A glycine lies in an exposed strand of this Nudix hydrolase domain-containing protein from the Parcubacteria group. Having no side chain, it leaves a flat patch beside a lysine, a tryptophan and an isoleucine. The binder is a minibinder of 82 residues. All structures here are computed, and every verdict on binding rests on a prediction of interface quality, not a measurement.

Target sequence: MRDKDNMGEELQKITRVGFLIYDPHEELVLIHKRDDKEGIASRGKWDYFGGDLKSVDLSDPEYALSRELYEELGISVNKDCIKILPSIDRHKNERMYYILFPKYRTPDFRLGEGSGFIWFSFDQALSLDTDTGLKEYLRKLKDIVKP

Starting binder: MERIIEIIVERGGDEVEIKLIVTPDPFSEDGDEIVIFSLRLNGKPVPTDGMFRVADEEEFDEVVEEIKDVARMVLREAAERR

Structure prediction before any mutation:
Amino acid sequence: MRDKDNMGEELQKITRVGFLIYDPHEELVLIHKRDDKEGIASRGKWDYFGGDLKSVDLSDPEYALSRELYEELGISVNKDCIKILPSIDRHKNERMYYILFPKYRTPDFRLGEGSGFIWFSFDQALSLDTDTGLKEYLRKLKDIVKP
Amino acid sequence: MERIIEIIVERGGDEVEIKLIVTPDPFSEDGDEIVIFSLRLNGKPVPTDGMFRVADEEEFDEVVEEIKDVARMVLREAAERR
């Protein structure tokens, strides 16, 4: 008898959530300057927002998303503004979202220490020097919102 | 104390001017909040916008360099559209 039975992707545990913020009126996407102290050179280290699930999330990606939004940006958003992005192969254990949020509400943000962001057009964001999966997610988002 | 910093980056006859508002971070001993107040390409507004929270002078200098890289990106796009 096997000690455990792993059934591939049907049993794949989500360990992270990630998100992009998109203003559909301005057609701008919010890109995070990482506050990852493990990364020494933050220049050229633009990324999407996100983090690992914590025990307090009770294995619930949507609860983790709400917690990460509050931790990273100090905001809560209406459920109707939360949309799912398809996963990418390199991040199979990540649940990815995009959030509809107008740029004019940027003053509502409360950033964590050492954190930052810039609103970019898709063309600008896709030209960033990064290899974190950000561009793969940006292409998916662009196909959805600018078909 | 709130202060304004101006950054000018030029490339091939084009110019990007960025004005930053820098405000002391009330939750940090030595930190600042940096807001991109305006970004102009050859005098015309560009909708690029941003905010940063820095803990010290090293992070401040790093953010300034990243903002200059954004200006260079804007200048490259302007050159490509010609």

The binder's fourth strand pairs with target residues Gly114 to Trp119, covering that glycine, Gly116. Its helix runs alongside, from the target's Arg43 loop to Phe120 and Gln124. Each variant is built on and compared with the template, the best design so far, and every substitution is in the binder.

The first variant combines F52H and E62T. Phe52, in the pairing strand, rests against target Lys33, Trp46, Gly116 and Ile118, while Glu62, in the helix, hydrogen-bonds to the backbone of target Ser42. Predicted binding is greatly reduced. No reliable arrangement of the complex emerges. A polar imidazole may suit this largely nonpolar patch poorly, though the two substitutions cannot be separated.

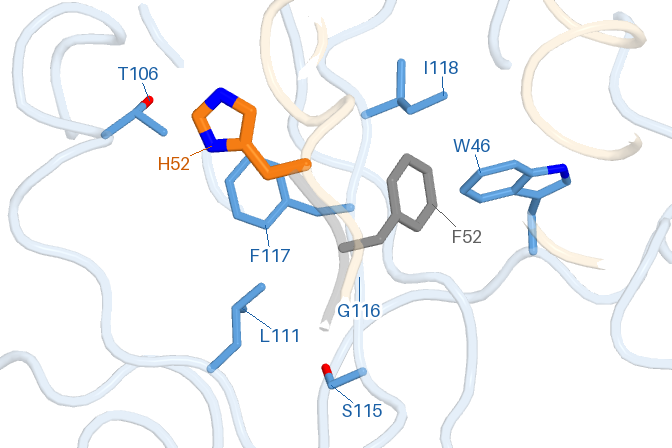
F52H overlaid on the template's pose near target Trp46, Gly116 and Ile118, with the old side chain gray, the new one orange and target residues blue. Each close-up shows one of several predicted models, with close polar atoms joined by dashes; a bond that most other predictions lack is treated as absent in the text.

F52T alone puts a small, branched side chain in place of the same ring. It is predicted to be strongly deleterious, and the binder's placement is again uncertain. Threonine is probably too short to cover the space over the glycine.

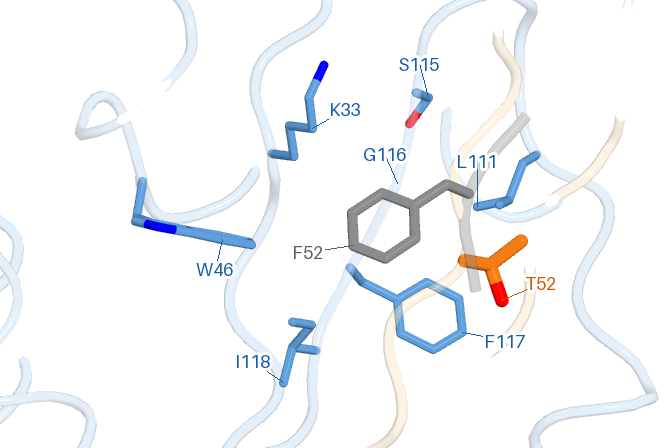
F52T overlaid on the template's pose, with target Lys33, Trp46, Gly116 and Ile118.

D69E lengthens a helix residue that only grazes target Arg43. The change is predicted to be about neutral, so the template stays. Glu69 finds no lasting partner, and binder Thr48 loses its hydrogen bond to target Gln124. The position seems peripheral.

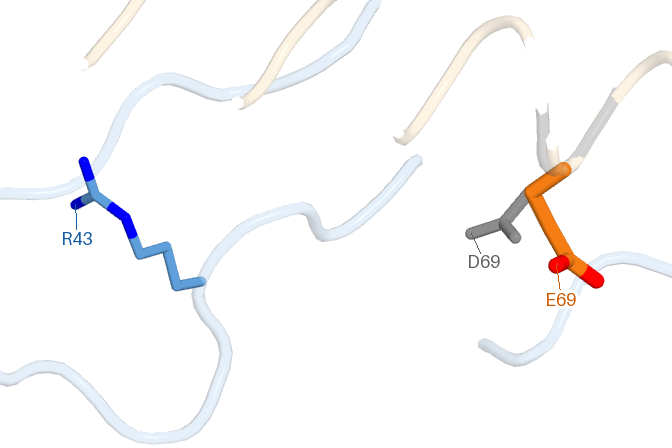
D69E beside target Arg43.

Next come F27Y, at a loop position with no regular target contact, and E66A, in the helix. Glu66 lies against target Lys33 and Arg43 and hydrogen-bonds to the latter's backbone. Predicted affinity increases, and both substitutions enter the template. Tyr27 stays clear of the target, and Ala66 keeps only Lys33. Elsewhere, binder Asp56 and Glu58 form salt bridges with target Lys37, and binder Glu59 reaches target Asp35. A shorter residue at 66 may let the helix settle toward this loop, although neither substitution is tested alone.

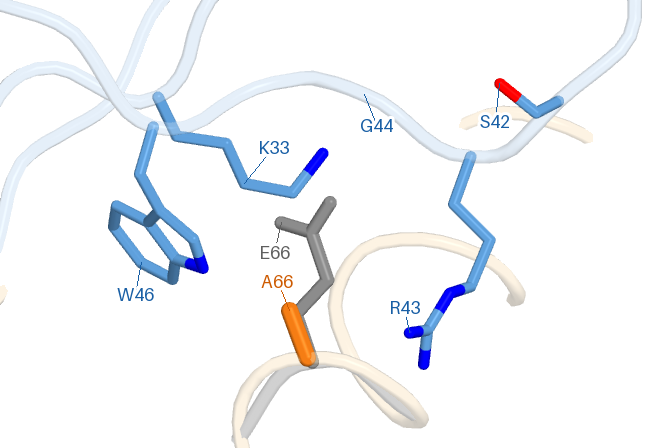
E66A with target Lys33, Arg43 and Trp46.

F52Y adds a hydroxyl to the ring lying among target Lys33, Trp46, Gly116 and Ile118. The modelled interaction gets much weaker. Tyr52 holds these contacts except Trp46, but the binder's Asp56 and Glu58 salt bridges disappear. The site apparently has little room for a polar tip on the ring.

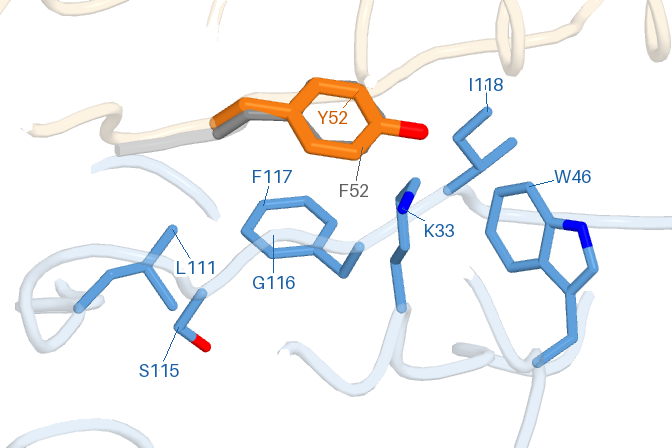
F52Y among target Lys33, Trp46, Gly116 and Ile118.

E59Y and E62M remove two acids from the helix. Both sit near the similarly charged target Asp35, and Glu59 also forms a salt bridge with target Lys37. This variant ranks far lower. Tyr59 touches target Lys37 and Gly114, and Met62 touches Asp36, while binder Phe52 and Arg53 lose some of their packing. Giving up the salt bridge and disturbing the strand may outweigh any relief from repulsion.

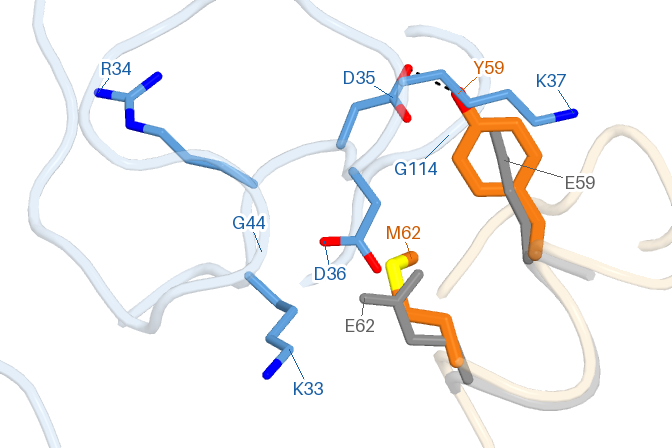
E59Y and E62M near target Asp35, Asp36, Lys37 and Gly114.

F52H is now paired with R53F. Next to Phe52 on its glycine patch, Arg53 stretches along target Leu111, Gly112 and Glu113 and hydrogen-bonds to the Leu111 backbone. Predicted affinity decreases sharply. The model cannot place the binder with confidence. Losing Phe52 could account for this, so little is learned about position 53.

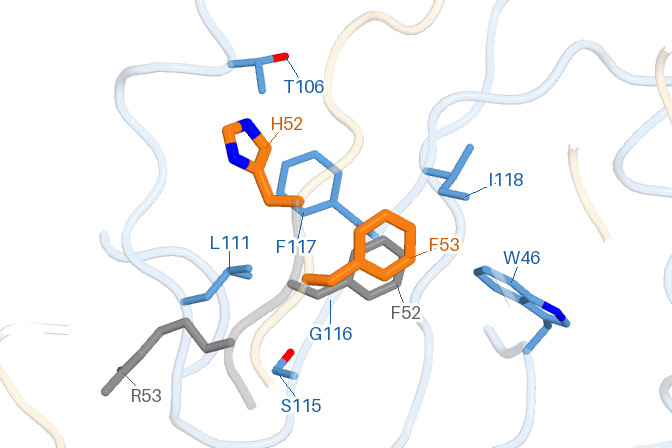
F52H and R53F overlaid on the template's pose, with target Trp46, Leu111 and Gly116.

E58K reverses the charge of a helix residue bridged to target Lys37, and E62F replaces the acid near target Asp35. Together they are predicted to be deleterious. Phe62 meets target Lys33 and Gly44, but Lys58 has no stable partner, and binder Asp56 and Glu59 also lose their bridges to Lys37. The added positive charge may repel that lysine.

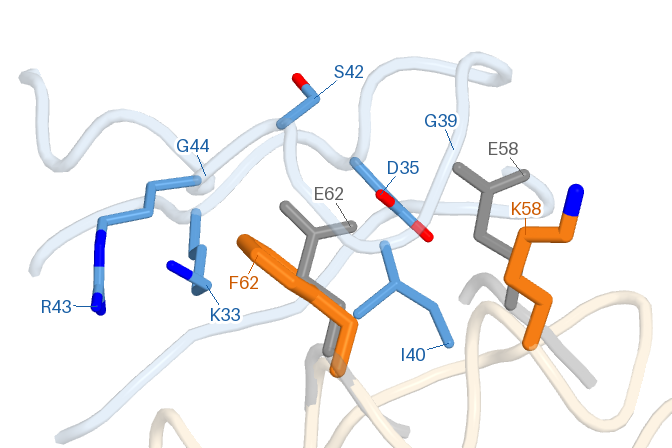
E62F and E58K, with target Lys33, Asp35 and Gly44.

E62R and A66T alter the same helix face, where Glu62 is close to target Asp35 and Ala66 touches target Lys33. Predicted binding is improved, and this pair is carried forward. Arg62 forms a salt bridge with Asp35 and leans on target Asp36, while Thr66 reaches both Lys33 and Trp46. The bridges from binder Asp56 and Glu58 lapse. Turning repulsion into attraction and filling a little more space are both plausible gains, and their shares are unknown.

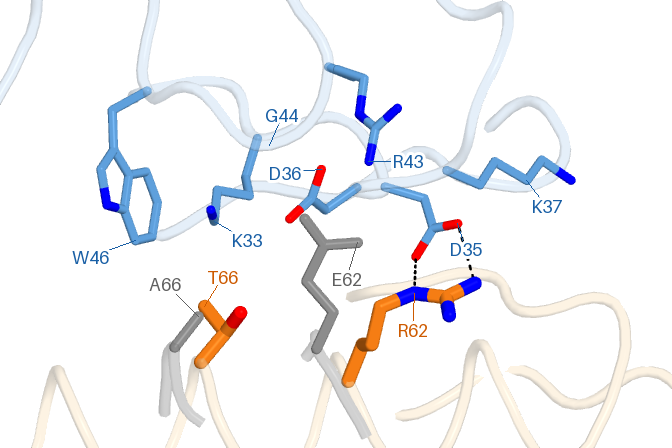
E62R and A66T with target Lys33, Asp35, Asp36 and Trp46.

F52M offers a flexible nonpolar chain in place of the ring, which in this template touches target Lys33, Gly116 and Ile118. The variant ranks much lower. Met52 contacts Lys33, Ser115 and Gly116 but misses Ile118. Hydrophobicity alone seems insufficient without the ring's broad, flat face.

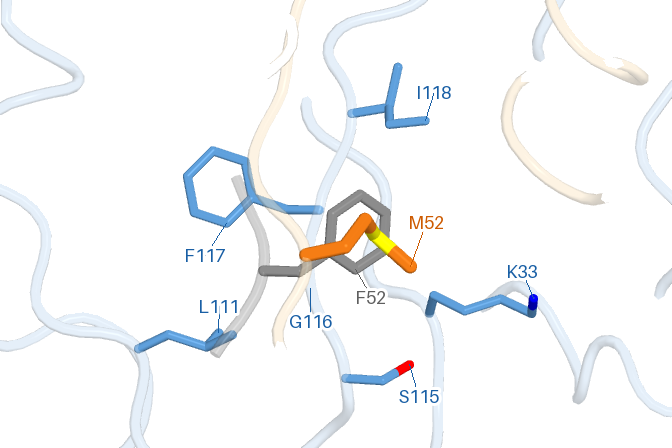
F52M with target Lys33, Ser115, Gly116 and Ile118.

F52D brings a negative charge to the same spot, where the ring adjoins target Lys33. Predicted binding is severely reduced, and no dependable docking is found. Even with a lysine nearby, burying a short carboxylate here is likely to be costly.

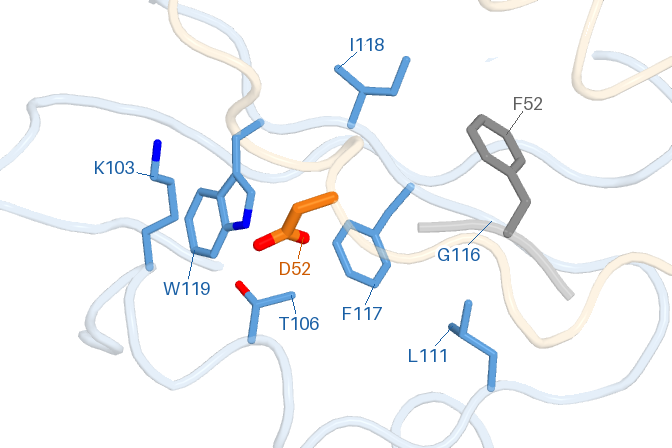
F52D overlaid on the template's pose near target Gly116, Phe117 and Ile118.

T48V removes the loop hydroxyl that hydrogen-bonds to target Gln124, and R53F replaces the arginine lying along target Leu111 to Glu113. The modelled interaction gets weaker. Val48 only brushes target Ile118 and Gln124. Phe53 preserves the strand pairing and touches target Arg110 and Leu111, but cannot donate arginine's side-chain hydrogen bond. Either lost polar contact could contribute.

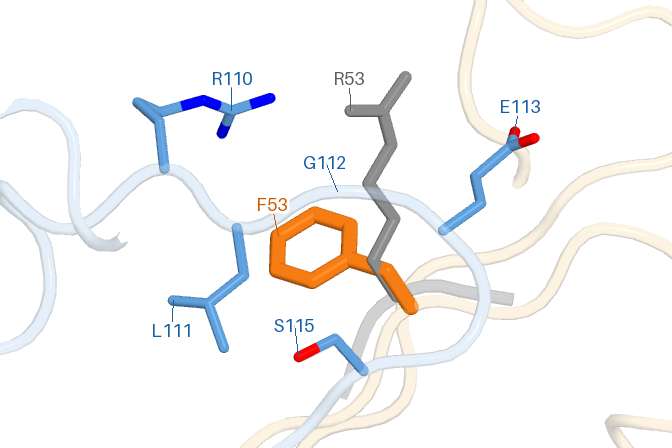
R53F beside target Arg110, Leu111 and Glu113.

M51F and R53E both fall in the pairing strand. Met51 nestles against target Leu111 and Phe117, and Arg53 follows the loop from Leu111 to Glu113. Predicted affinity decreases. Phe51 keeps the methionine's partners, whereas Glu53 retains only its backbone hydrogen bonds. An acid close to target Glu113 is the likelier culprit, though the bulkier Phe51 may share the blame.

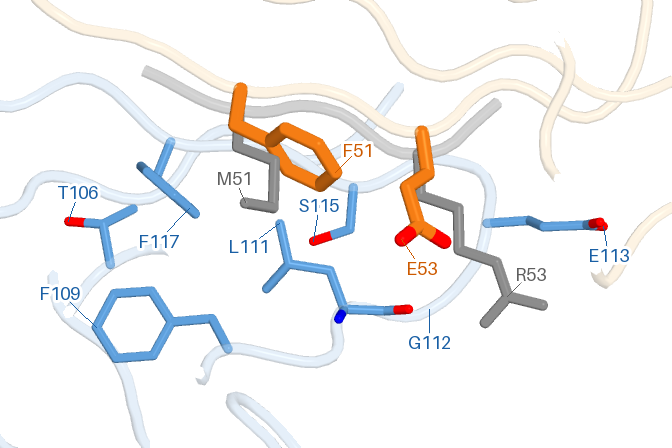
R53E and M51F with target Leu111, Glu113 and Phe117.

R53W places a large ring where the arginine meets that loop, and V70L enlarges a helix residue touching target Trp46, Ile118 and Phe120. The combination is predicted to be strongly deleterious. Trp53 lies against target Leu111, Gly116 and Phe117 and loses its backbone pairing, Leu70 gives up Trp46, and binder Arg62 loses its salt bridge. The added bulk may push the binder out of position.

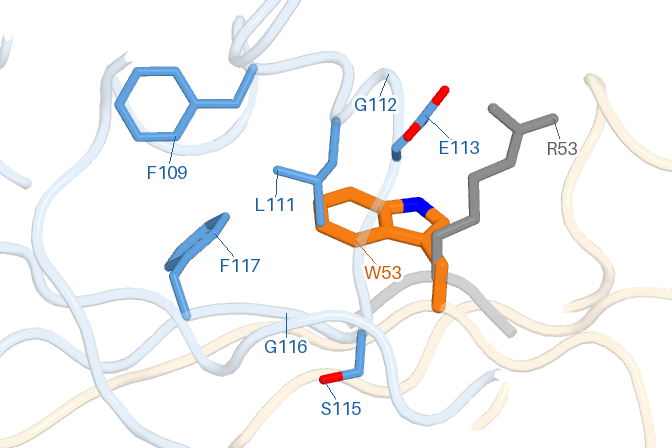
R53W with target Leu111, Gly116 and Phe117.

F52T returns, again replacing the ring over target Gly116, together with R76H at a helix position that has no consistent target partner. Predicted binding is reduced drastically. The complex has no well-defined geometry, as with F52T alone, so His76 need not be involved.

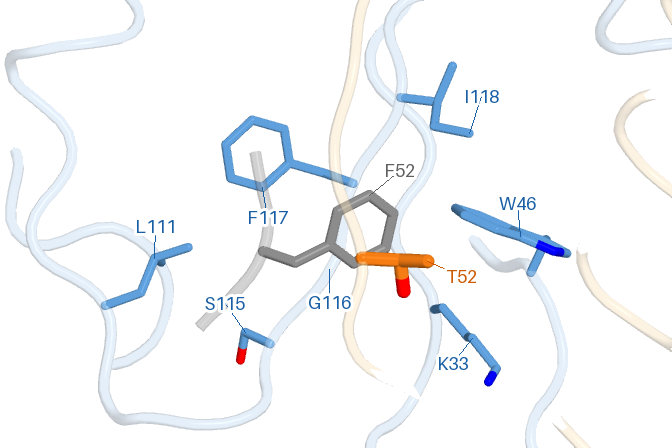
F52T with target Lys33, Trp46, Gly116 and Ile118.

I21T changes a residue in the binder's second strand that makes no sustained contact with the target. It is predicted to be beneficial and joins the template. Thr21 also stays off the interface, yet binder Phe37, Pro47 and Thr48 now touch target Ile118, Leu28 and Phe120, respectively. Binder Arg53 loses its backbone bond to target Gly114, and binder Val70 leaves Ile118. A subtle adjustment of the fold is possible, but the contacts do not explain the gain directly.

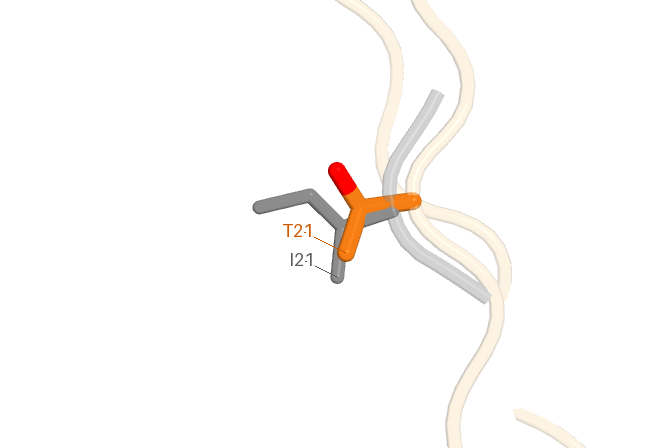
I21T, with no target residue near enough to be drawn.

F37Y adds a hydroxyl to the third-strand ring touching target Ile118, and E77Y replaces a helix glutamate hydrogen-bonded to target Gln124. The modelled interaction gets far weaker. Tyr37 loses its hold on the target, Tyr77 only skims target Asp123 and Ser127, and the new packing by binder Pro47 and Thr48 vanishes. The lost nonpolar contacts and the lost hydrogen bond may both matter.

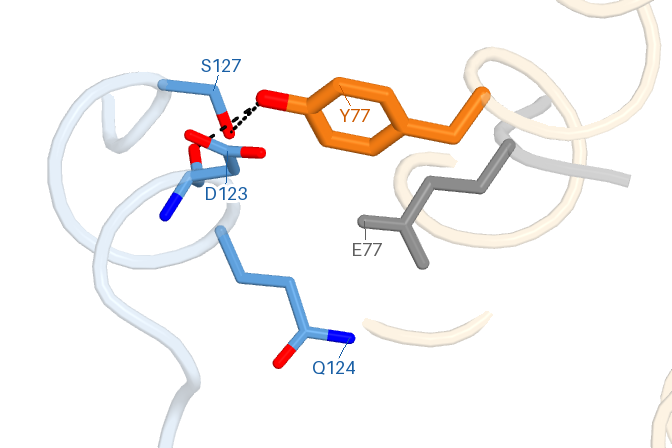
E77Y near target Asp123, Gln124 and Ser127.

The best design overall carries I21T, F27Y, E62R and E66T, the last reached by way of alanine. It ranks far higher than the starting binder, and its interface is predicted with confidence.

Final binder: MERIIEIIVERGGDEVEIKLTVTPDPYSEDGDEIVIFSLRLNGKPVPTDGMFRVADEEEFDRVVETIKDVARMVLREAAERR

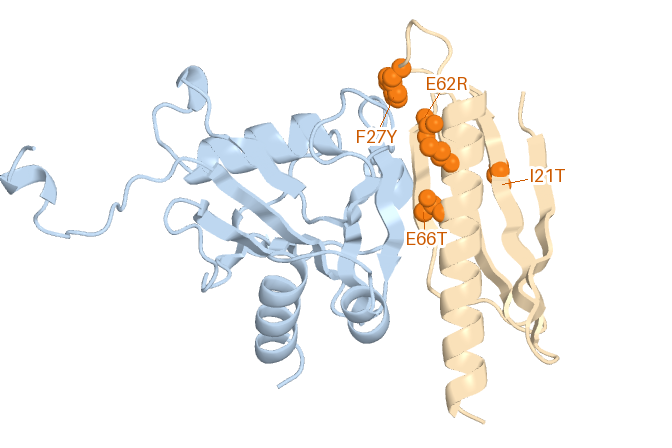
The final complex, with the target pale blue, the binder pale orange and side chains that differ from the start as orange spheres.

Against this target, the predictions favor a strand paired with target Ser115 to Trp119, with phenylalanine at binder position 52 covering Gly116 between Lys33 and Ile118. Smaller, charged, flexible or hydroxylated replacements there all rank far lower. Beside it, the favored design keeps Met51 against target Leu111 and Phe117, Arg53 along the Leu111 loop, and Asp49 bridged to target Lys103. On the helix it offers charges complementary to the target, Glu59 for Lys37 and Arg62 for Asp35, and a compact residue at 66 against Lys33 and Trp46. Nonpolar Phe37, Val70 and Met73 cover target Ile118 and Phe120, while Thr48 and Glu77 hydrogen-bond to target Gln124. Although the evidence comes from paired substitutions, the predictions also argue against an aromatic or acidic residue at 53, a positive charge at 58, and tyrosine at 37, 59 or 77.